Redesigning a minibinder against an archaeal GTP-dependent dephospho-CoA kinase

Target kinase: MKDDLERLLTLKKLTDELRALLGKPMGELVESNAALQRAKARKGMLVSVGDACSQMFIEKGVKPDVIVYDFKIKRQDAPEATRTVLESVEGKRIVVQNEAGTISPRLESAVKLALRGKARKIFVEGEEDLAALAAMMHADDGVLLCYGQPDEGLVLIESNEKMRNKARTIYGKMIDI

Starting binder: QEKIREYAEEFLENGKSLSELMEEVRGVLKLYKKALDDDDDDDEDLQFAKRVYRVLKEIEEEMRRRQ

Predicted complex (target, then binder):
């Protein structure tokens, strides 16, 4: 009750300390081929967070169940080819605003809806970089999460209670704004 | 219900403005309305957001009557 109310009523923002912590992968760092193999062999939902990561899956014939994107790569406008690929994904789209370094109630709600199969696309006006953390907190066992770690590769997270608790711990250290 | 109101009042006491809380909840409600079909009226998260919004409106009306 109180936790649900807090998530509905407040924006959460990263501290500088947490931002440094999240500079390390929250899960298994892999190369593209390994991510593709894991995604093809998955038994649960695939959630892809990030424009480049999502584009890679789609172009290689993998169909994520959820893509989260903001038409930016490394904080610059994504190439037109990337936009075209991401726009080609069919399915219900949710549009949300989310300030950089935050998890807004709207972003968290959109992620929860998508994880329940109520949307396939989450377009973020602003920055989507913390959508992976929101997904970690709420994903059922067996959901495969993938996001890009700039200049290092891709991070895979197979959801379980340990990973949800890891995400909740990070979330609990964020500040209310 | 009474628990929702108690917690909402706690957030107001911690410096959040009522209008900011209501706008945030309104945004979530619009998101739910667009994402959910009419068949999903019983969605638990949607109903919770609606109850929270109603409580915030009641607080707003009470504040106006006391001014």
């Amino acid at each position: 009750m109180k936790d649900d109310l807090e998530r509905l009523l407040t924006l959460k923002k990263l501290t500088d300390e947490l931002r440094a912590l999240l500079g390390k992968p929250m899960g298994e760092l892999v190369e593209s081929n390994a991510a593709l193999q894991r995604a093809k062999a998955r038994k649960g939902m695939l959630v892809s967070v990030g424009d480049a990561c999502s584009q890679m899956f789609i172009e290689k014939g993998v169909k994520p169940d959820v893509i989260v994107y903001d038409f930016k790569i490394k904080r610059q406008d994504a190439p037109e080819a990337t936009r075209t690929v991401l726009e080609s994904v069919e399915g219900k789209r949710i549009v949300v605003q989310n300030e950089a370094g935050t998890i807004s109630p709207r972003l968290e709600s959109a992620v929860k809806l998508a994880l329940r199969g109520k949307a396939r696309k989450i377009f973020v006006e602003g920055e989507e970089d913390l959508a992976a953390l929101a997904a970690m907190m709420h994903a059922d066992d067996g959901v495969l999460l993938c996001y890009g770690q700039p200049d290092e590769g891709l991070v895979l997270i197979e959801s379980n209670e340990k990973m949800r608790n890891k995400a909740r711990t990070i979330y609990g250290k964020m500040i209310d704004i | 219900q009474e628990k929702i109101r108690e917690y909402a009042e706690e957030f107001l006491e911690n410096g959040k403005s009522l209008s900011e809380l209501m706008e945030e909840v309104r945004g979530v409600l619009k998101l739910y309305k667009k994402a959910l079909d009419d068949d999903d009226d019983d969605d638990e998260d949607l109903q919770f957001a609606k109850r929270v919004y109603r409580v915030l409106k009641e607080i707003e009306e009470e504040m106006r009557r006391r001014q």

The binder is a 67-residue, three-helix protein. Its site on the kinase includes an N-terminal helix bearing Leu5, Leu8 and Leu9, a second helix running from Pro105 to Arg116, neighboring strand residues such as Ile94, and the C-terminal Asp176 and Ile177. All structures and outcomes here are computed, and none has been confirmed by experiment. Each variant is compared with the baseline, the best design so far, which is initially the starting binder.

D45R/F48Y is disfavored by the calculation. Asp45, in the binder's third helix, forms salt bridges with target Lys112 and Arg116, whereas arginine places a positive charge beside that lysine. Tyr48 retains most of the phenylalanine's packing and adds hydrogen bonds to the target backbone at Met1 and Leu5. Charge repulsion is the likelier cause, although the substitutions are not tested separately.

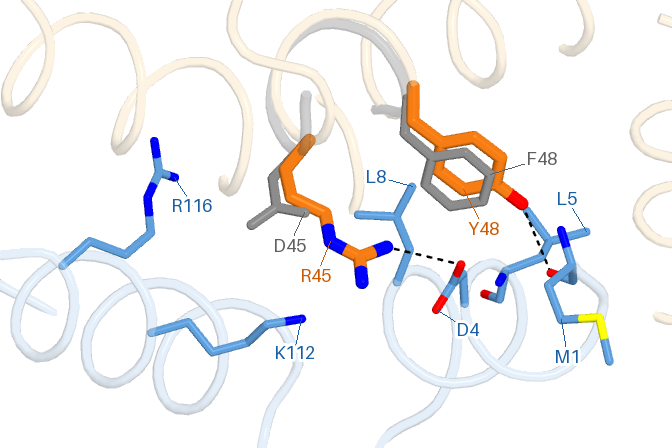
F48Y and D45R near target Met1, Asp4, Leu5, Leu8, Lys112 and Arg116, with old side chains gray, new ones orange and target residues blue. The close-ups each come from a single predicted structure, whose polar contacts are dashed; the text goes by what most predictions agree on, which may be fewer bonds.

L21M/D43P leaves the prediction essentially unchanged. In the second helix, methionine rests against target Leu9 as leucine did. Proline at loop position 43 gives up a salt bridge to target Arg116, and binder Phe11 loses touch with target Thr10. The bridge appears dispensable here, but the baseline is retained.

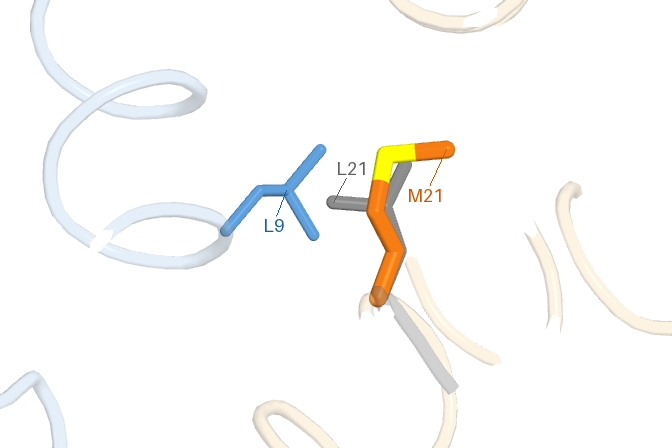
L21M beside target Leu9.

Y7W/V25S/K34R is strongly disfavored, and no reliable complex emerges. In the baseline, Tyr7 of the first helix covers target Met1, Lys2 and Leu5, Val25 meets target Leu8, and Lys34 only grazes the kinase. A bulkier ring may fit poorly, or serine may leave a hydrophobic gap.

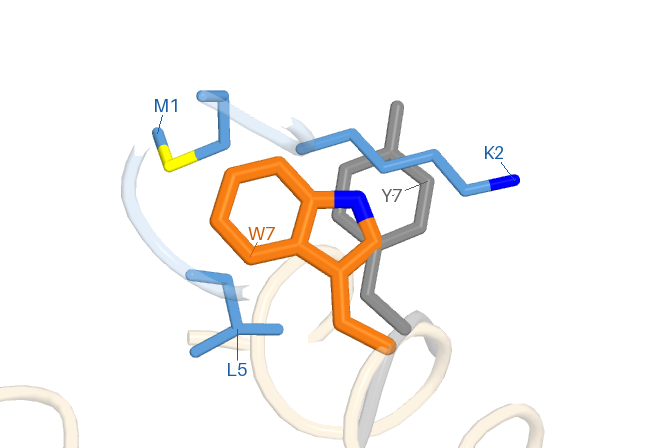
Y7W, placed on the baseline pose, with target Met1, Lys2 and Leu5.

K16F/D40E is predicted to bind more tightly. Both positions lie in binder loops. Lys16 made a hydrogen bond to the backbone of target Ile177; phenylalanine instead lies against target Thr10, Asp176 and Ile177. Glu40 preserves the aspartate's salt bridge to target Lys118. The broader contact of the ring plausibly explains the gain, and both substitutions enter the baseline.

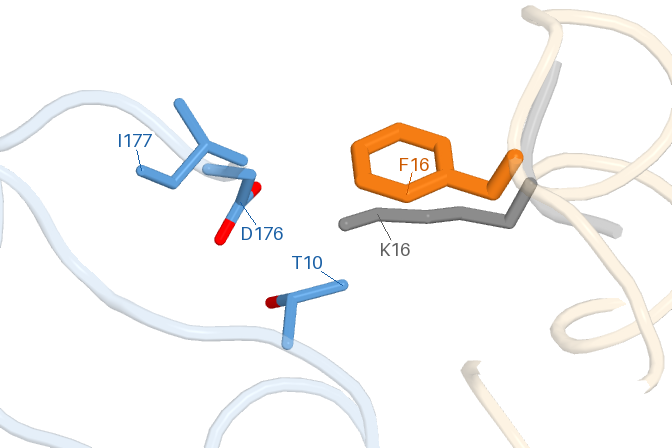
K16F with target Thr10, Asp176 and Ile177.

F16L/Y32E/F48W comes out far behind, without a dependable binding mode. It shrinks the newly introduced ring, puts a charge where Tyr32 contacts target Leu113, and enlarges the side chain fitted against target Leu5 and Leu8. Any of these could disturb nonpolar packing.

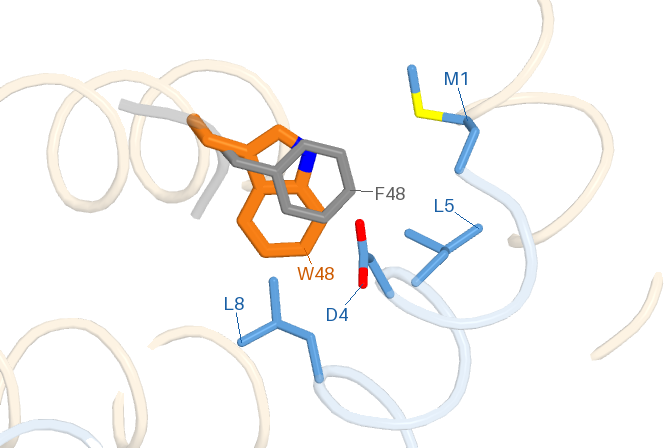
F48W, placed on the baseline pose, with target Met1, Asp4, Leu5 and Leu8.

I4L/L21V/L31R is predicted to destabilize the complex severely, leaving its geometry uncertain. Binder Ile4 is peripheral, and valine shortens the side chain reaching target Leu9. The chief suspect is position 31 in the second helix, where leucine nestles among target Ile94, Arg106, Ala110 and Leu113. Arginine would bring charge into a largely nonpolar site, next to another arginine.

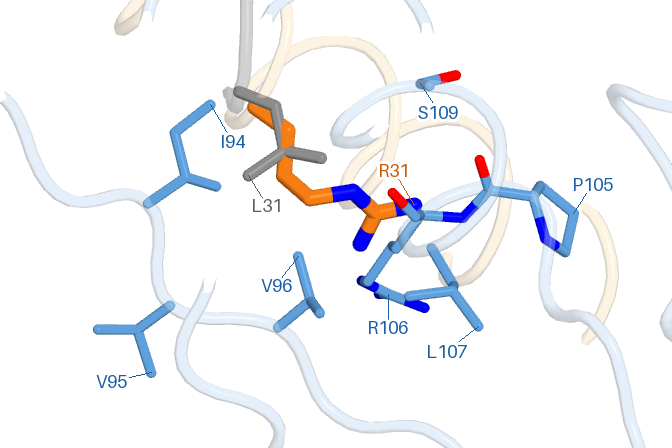
L31R, placed on the baseline pose, near target Ile94, Val96, Arg106 and Ser109.

The calculation heavily disfavors F11E/E23Q/D43N and cannot place the binder with confidence. Phe11 in the first helix normally lies across target Glu6, Leu9 and Thr10, so glutamate would exchange aromatic packing for a charge near another acid. The two amides also remove the charges that pair with target Arg106 and Arg116.

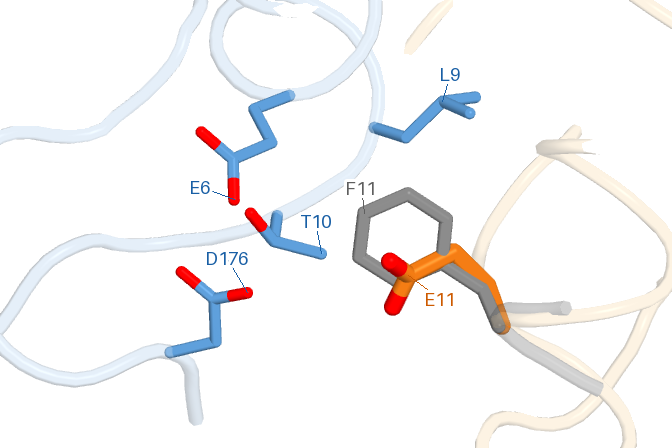
F11E near target Glu6, Leu9, Thr10 and Asp176.

F11Y/L21I/E24K comes out level with the baseline and is not carried forward. Tyr11 and Ile21 reproduce the contacts of their predecessors. In the second helix, Lys24 stays against target Leu11 and Pro105 but lacks the glutamate's salt bridge to target Arg106, while binder Glu23 loses its backbone hydrogen bond to that arginine. Position 24 apparently need not be acidic.

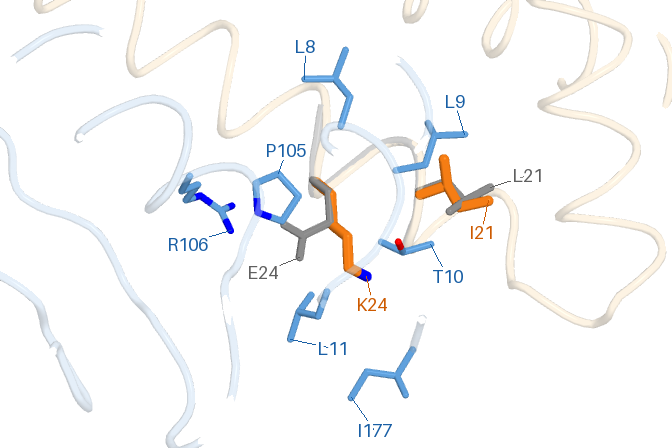
E24K and L21I near target Leu9, Thr10, Leu11, Pro105 and Arg106.

A8P/L21F/E24L falls far behind in the prediction, with no trustworthy arrangement of the chains. Binder Ala8 only brushes target Leu5 and Leu9, but proline lacks the backbone NH needed within a helix and may distort the first one. Phe21 adds bulk beside target Leu9, and Leu24 removes a polar side chain near target Arg106.

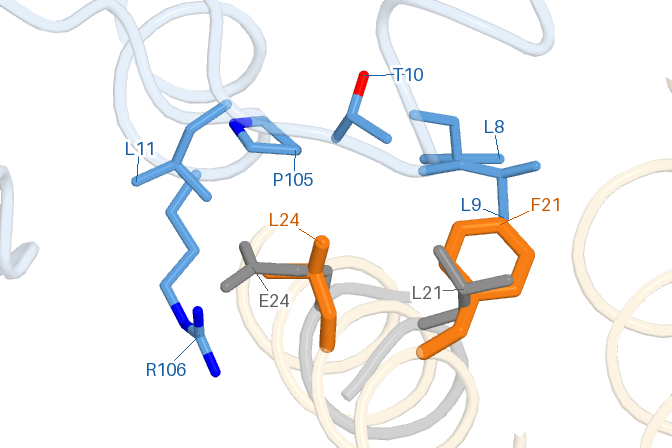
E24L and L21F, placed on the baseline pose, near target Leu8, Leu9, Pro105 and Arg106.

L31M/D45N is predicted to bind more weakly. Methionine keeps the leucine's neighbors and also reaches target Val96 and Ser109, but neutral Asn45 scarcely contacts target Lys112 and Arg116. As with D45R, losing the salt bridges may outweigh contacts gained elsewhere.

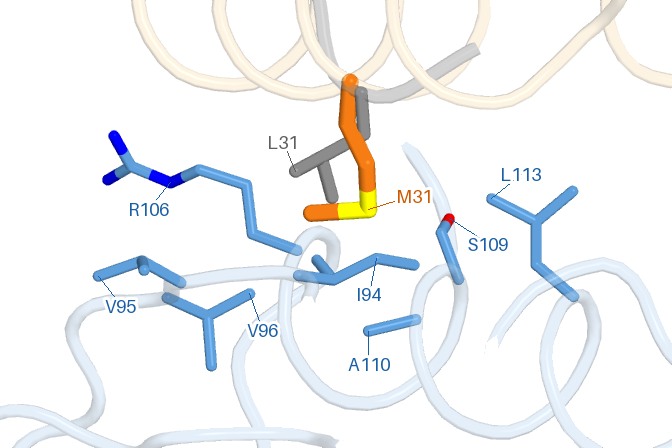
L31M among target Ile94, Val96, Arg106, Ser109, Ala110 and Leu113.

F11Y/E24L is strongly disfavored. Tyr11 keeps its packing and adds a hydrogen bond to target Thr10. Leu24 touches target Leu9 and Pro105 but loses target Leu11 and Arg106. Other contacts disappear too: binder Glu10 with target Lys2, Val25 with target Leu8, and the Glu23 backbone hydrogen bond. Since Tyr11 was tolerated earlier, suspicion falls on Leu24, although the local contacts do not explain so large a drop.

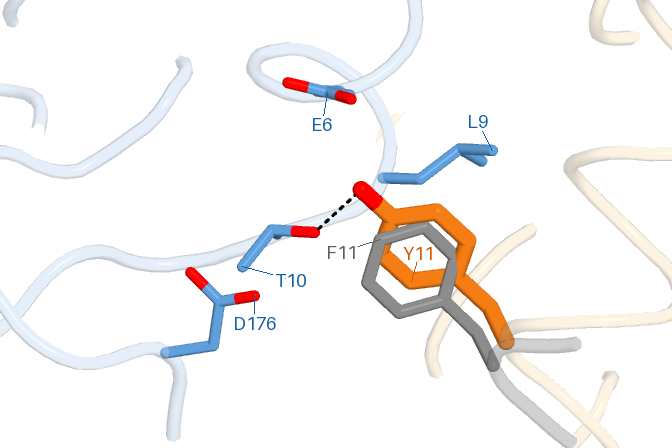
F11Y near target Glu6, Leu9, Thr10 and Asp176.

F16Y/D45A/F48Y is predicted to bind much more weakly. Tyr16 touches target Thr10 but no longer Asp176 or Ile177, and Ala45 cannot pair with target Lys112 or Arg116. Tyr48 again adds backbone hydrogen bonds, which apparently cannot offset losses at both ends of the site.

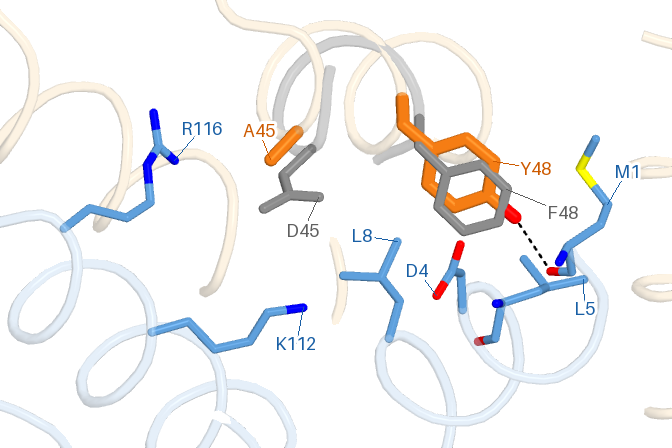
F48Y and D45A near target Met1, Asp4, Leu5, Leu8, Lys112 and Arg116.

F16Y/L21F/L36F also comes out far behind, and no credible complex is obtained. All three side chains grow, including the loop leucine that lies against target Leu113 and Lys118. Crowding is possible, and Tyr16 and Phe21 have each appeared in a strongly disfavored variant before.

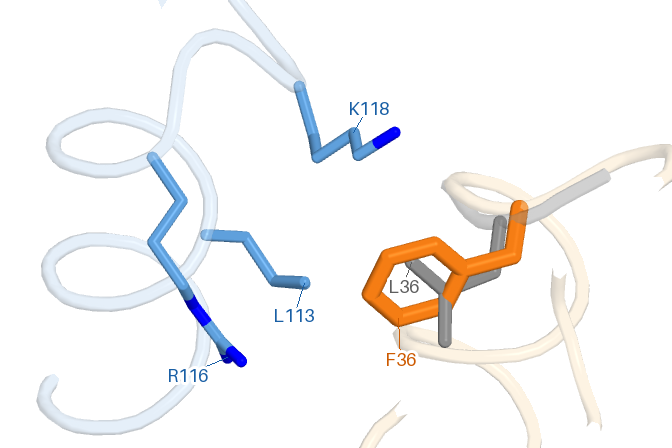
L36F near target Leu113, Arg116 and Lys118.

E23Q/A49R is predicted to destabilize the complex greatly, leaving the binder's position unresolved. Glutamine removes the charge paired with target Arg106. Ala49, in the third helix, sits against target Leu8, where a long, charged arginine probably has little room.

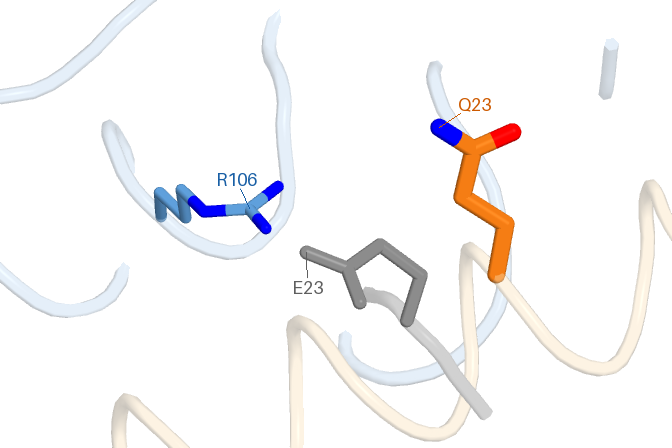
E23Q, placed on the baseline pose, beside target Arg106.

E24T/A35F/D38P is favored by the calculation and becomes the baseline. At the end of the second helix, Ala35 touched target Leu113 and made a backbone hydrogen bond to target Lys92; phenylalanine trades that bond for packing across target Arg93, Ile94 and Leu113. Thr24 stays against target Leu9 and Pro105, and Pro38 sits in a loop without lasting target contact. Binder Asp37 gains a salt bridge to target Lys118 as Leu36 loses contact with it. Neither position 23 nor 24 now pairs with target Arg106, so those bridges seem inessential. The new aromatic packing is a plausible source of the gain, though it is not isolated.

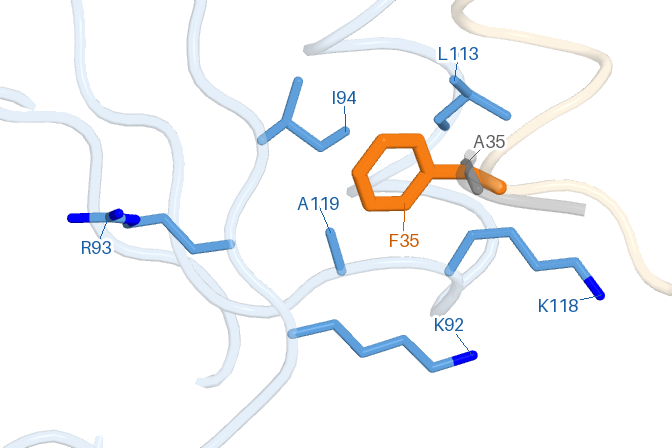
A35F near target Lys92, Arg93, Ile94, Leu113 and Lys118.

The best design overall combines K16F/D40E with E24T/A35F/D38P. It has a confidently modelled interface and is predicted to bind far more tightly than the starting binder.

Final binder: QEKIREYAEEFLENGFSLSELMETVRGVLKLYKKFLDPDEDDDEDLQFAKRVYRVLKEIEEEMRRRQ

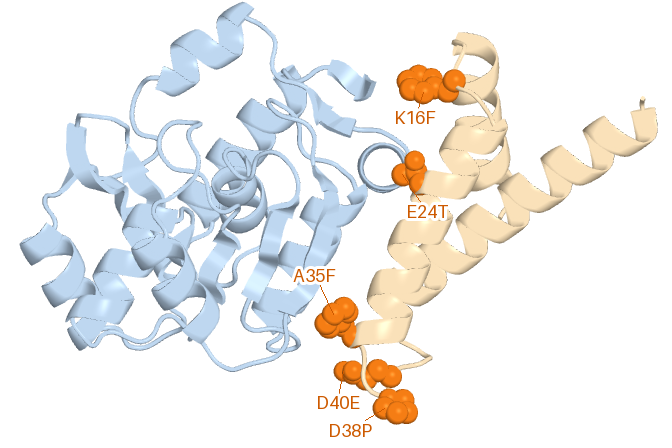
The final complex, with the target pale blue, the binder pale orange and side chains that differ from the start as orange spheres.

The predictions favor a close-fitting hydrophobic face over the target's N-terminal leucines, supplied by aromatic rings at binder positions 7, 11 and 48, valines at 25 and 52, a small residue at 49 and a leucine-sized one at 21. Binder Leu31, Tyr32 and Leu36 extend this face along the target's other helix. The favored variants add phenylalanine at 16, against target Ile177, and at 35, against target Ile94 and Leu113. Among the charged contacts, the evidence is most consistent for binder Asp45, facing target Lys112 and Arg116; the salt bridges from 23, 24 and 43 appear more expendable. Position 24 accepts glutamate, lysine or threonine, whereas both variants with leucine there fare badly. With the caution that every substitution was tested in combination, the predictions argue against charges in the hydrophobic face, proline within the first helix, extra bulk at 16 or 21, and loss of the negative charge at 45.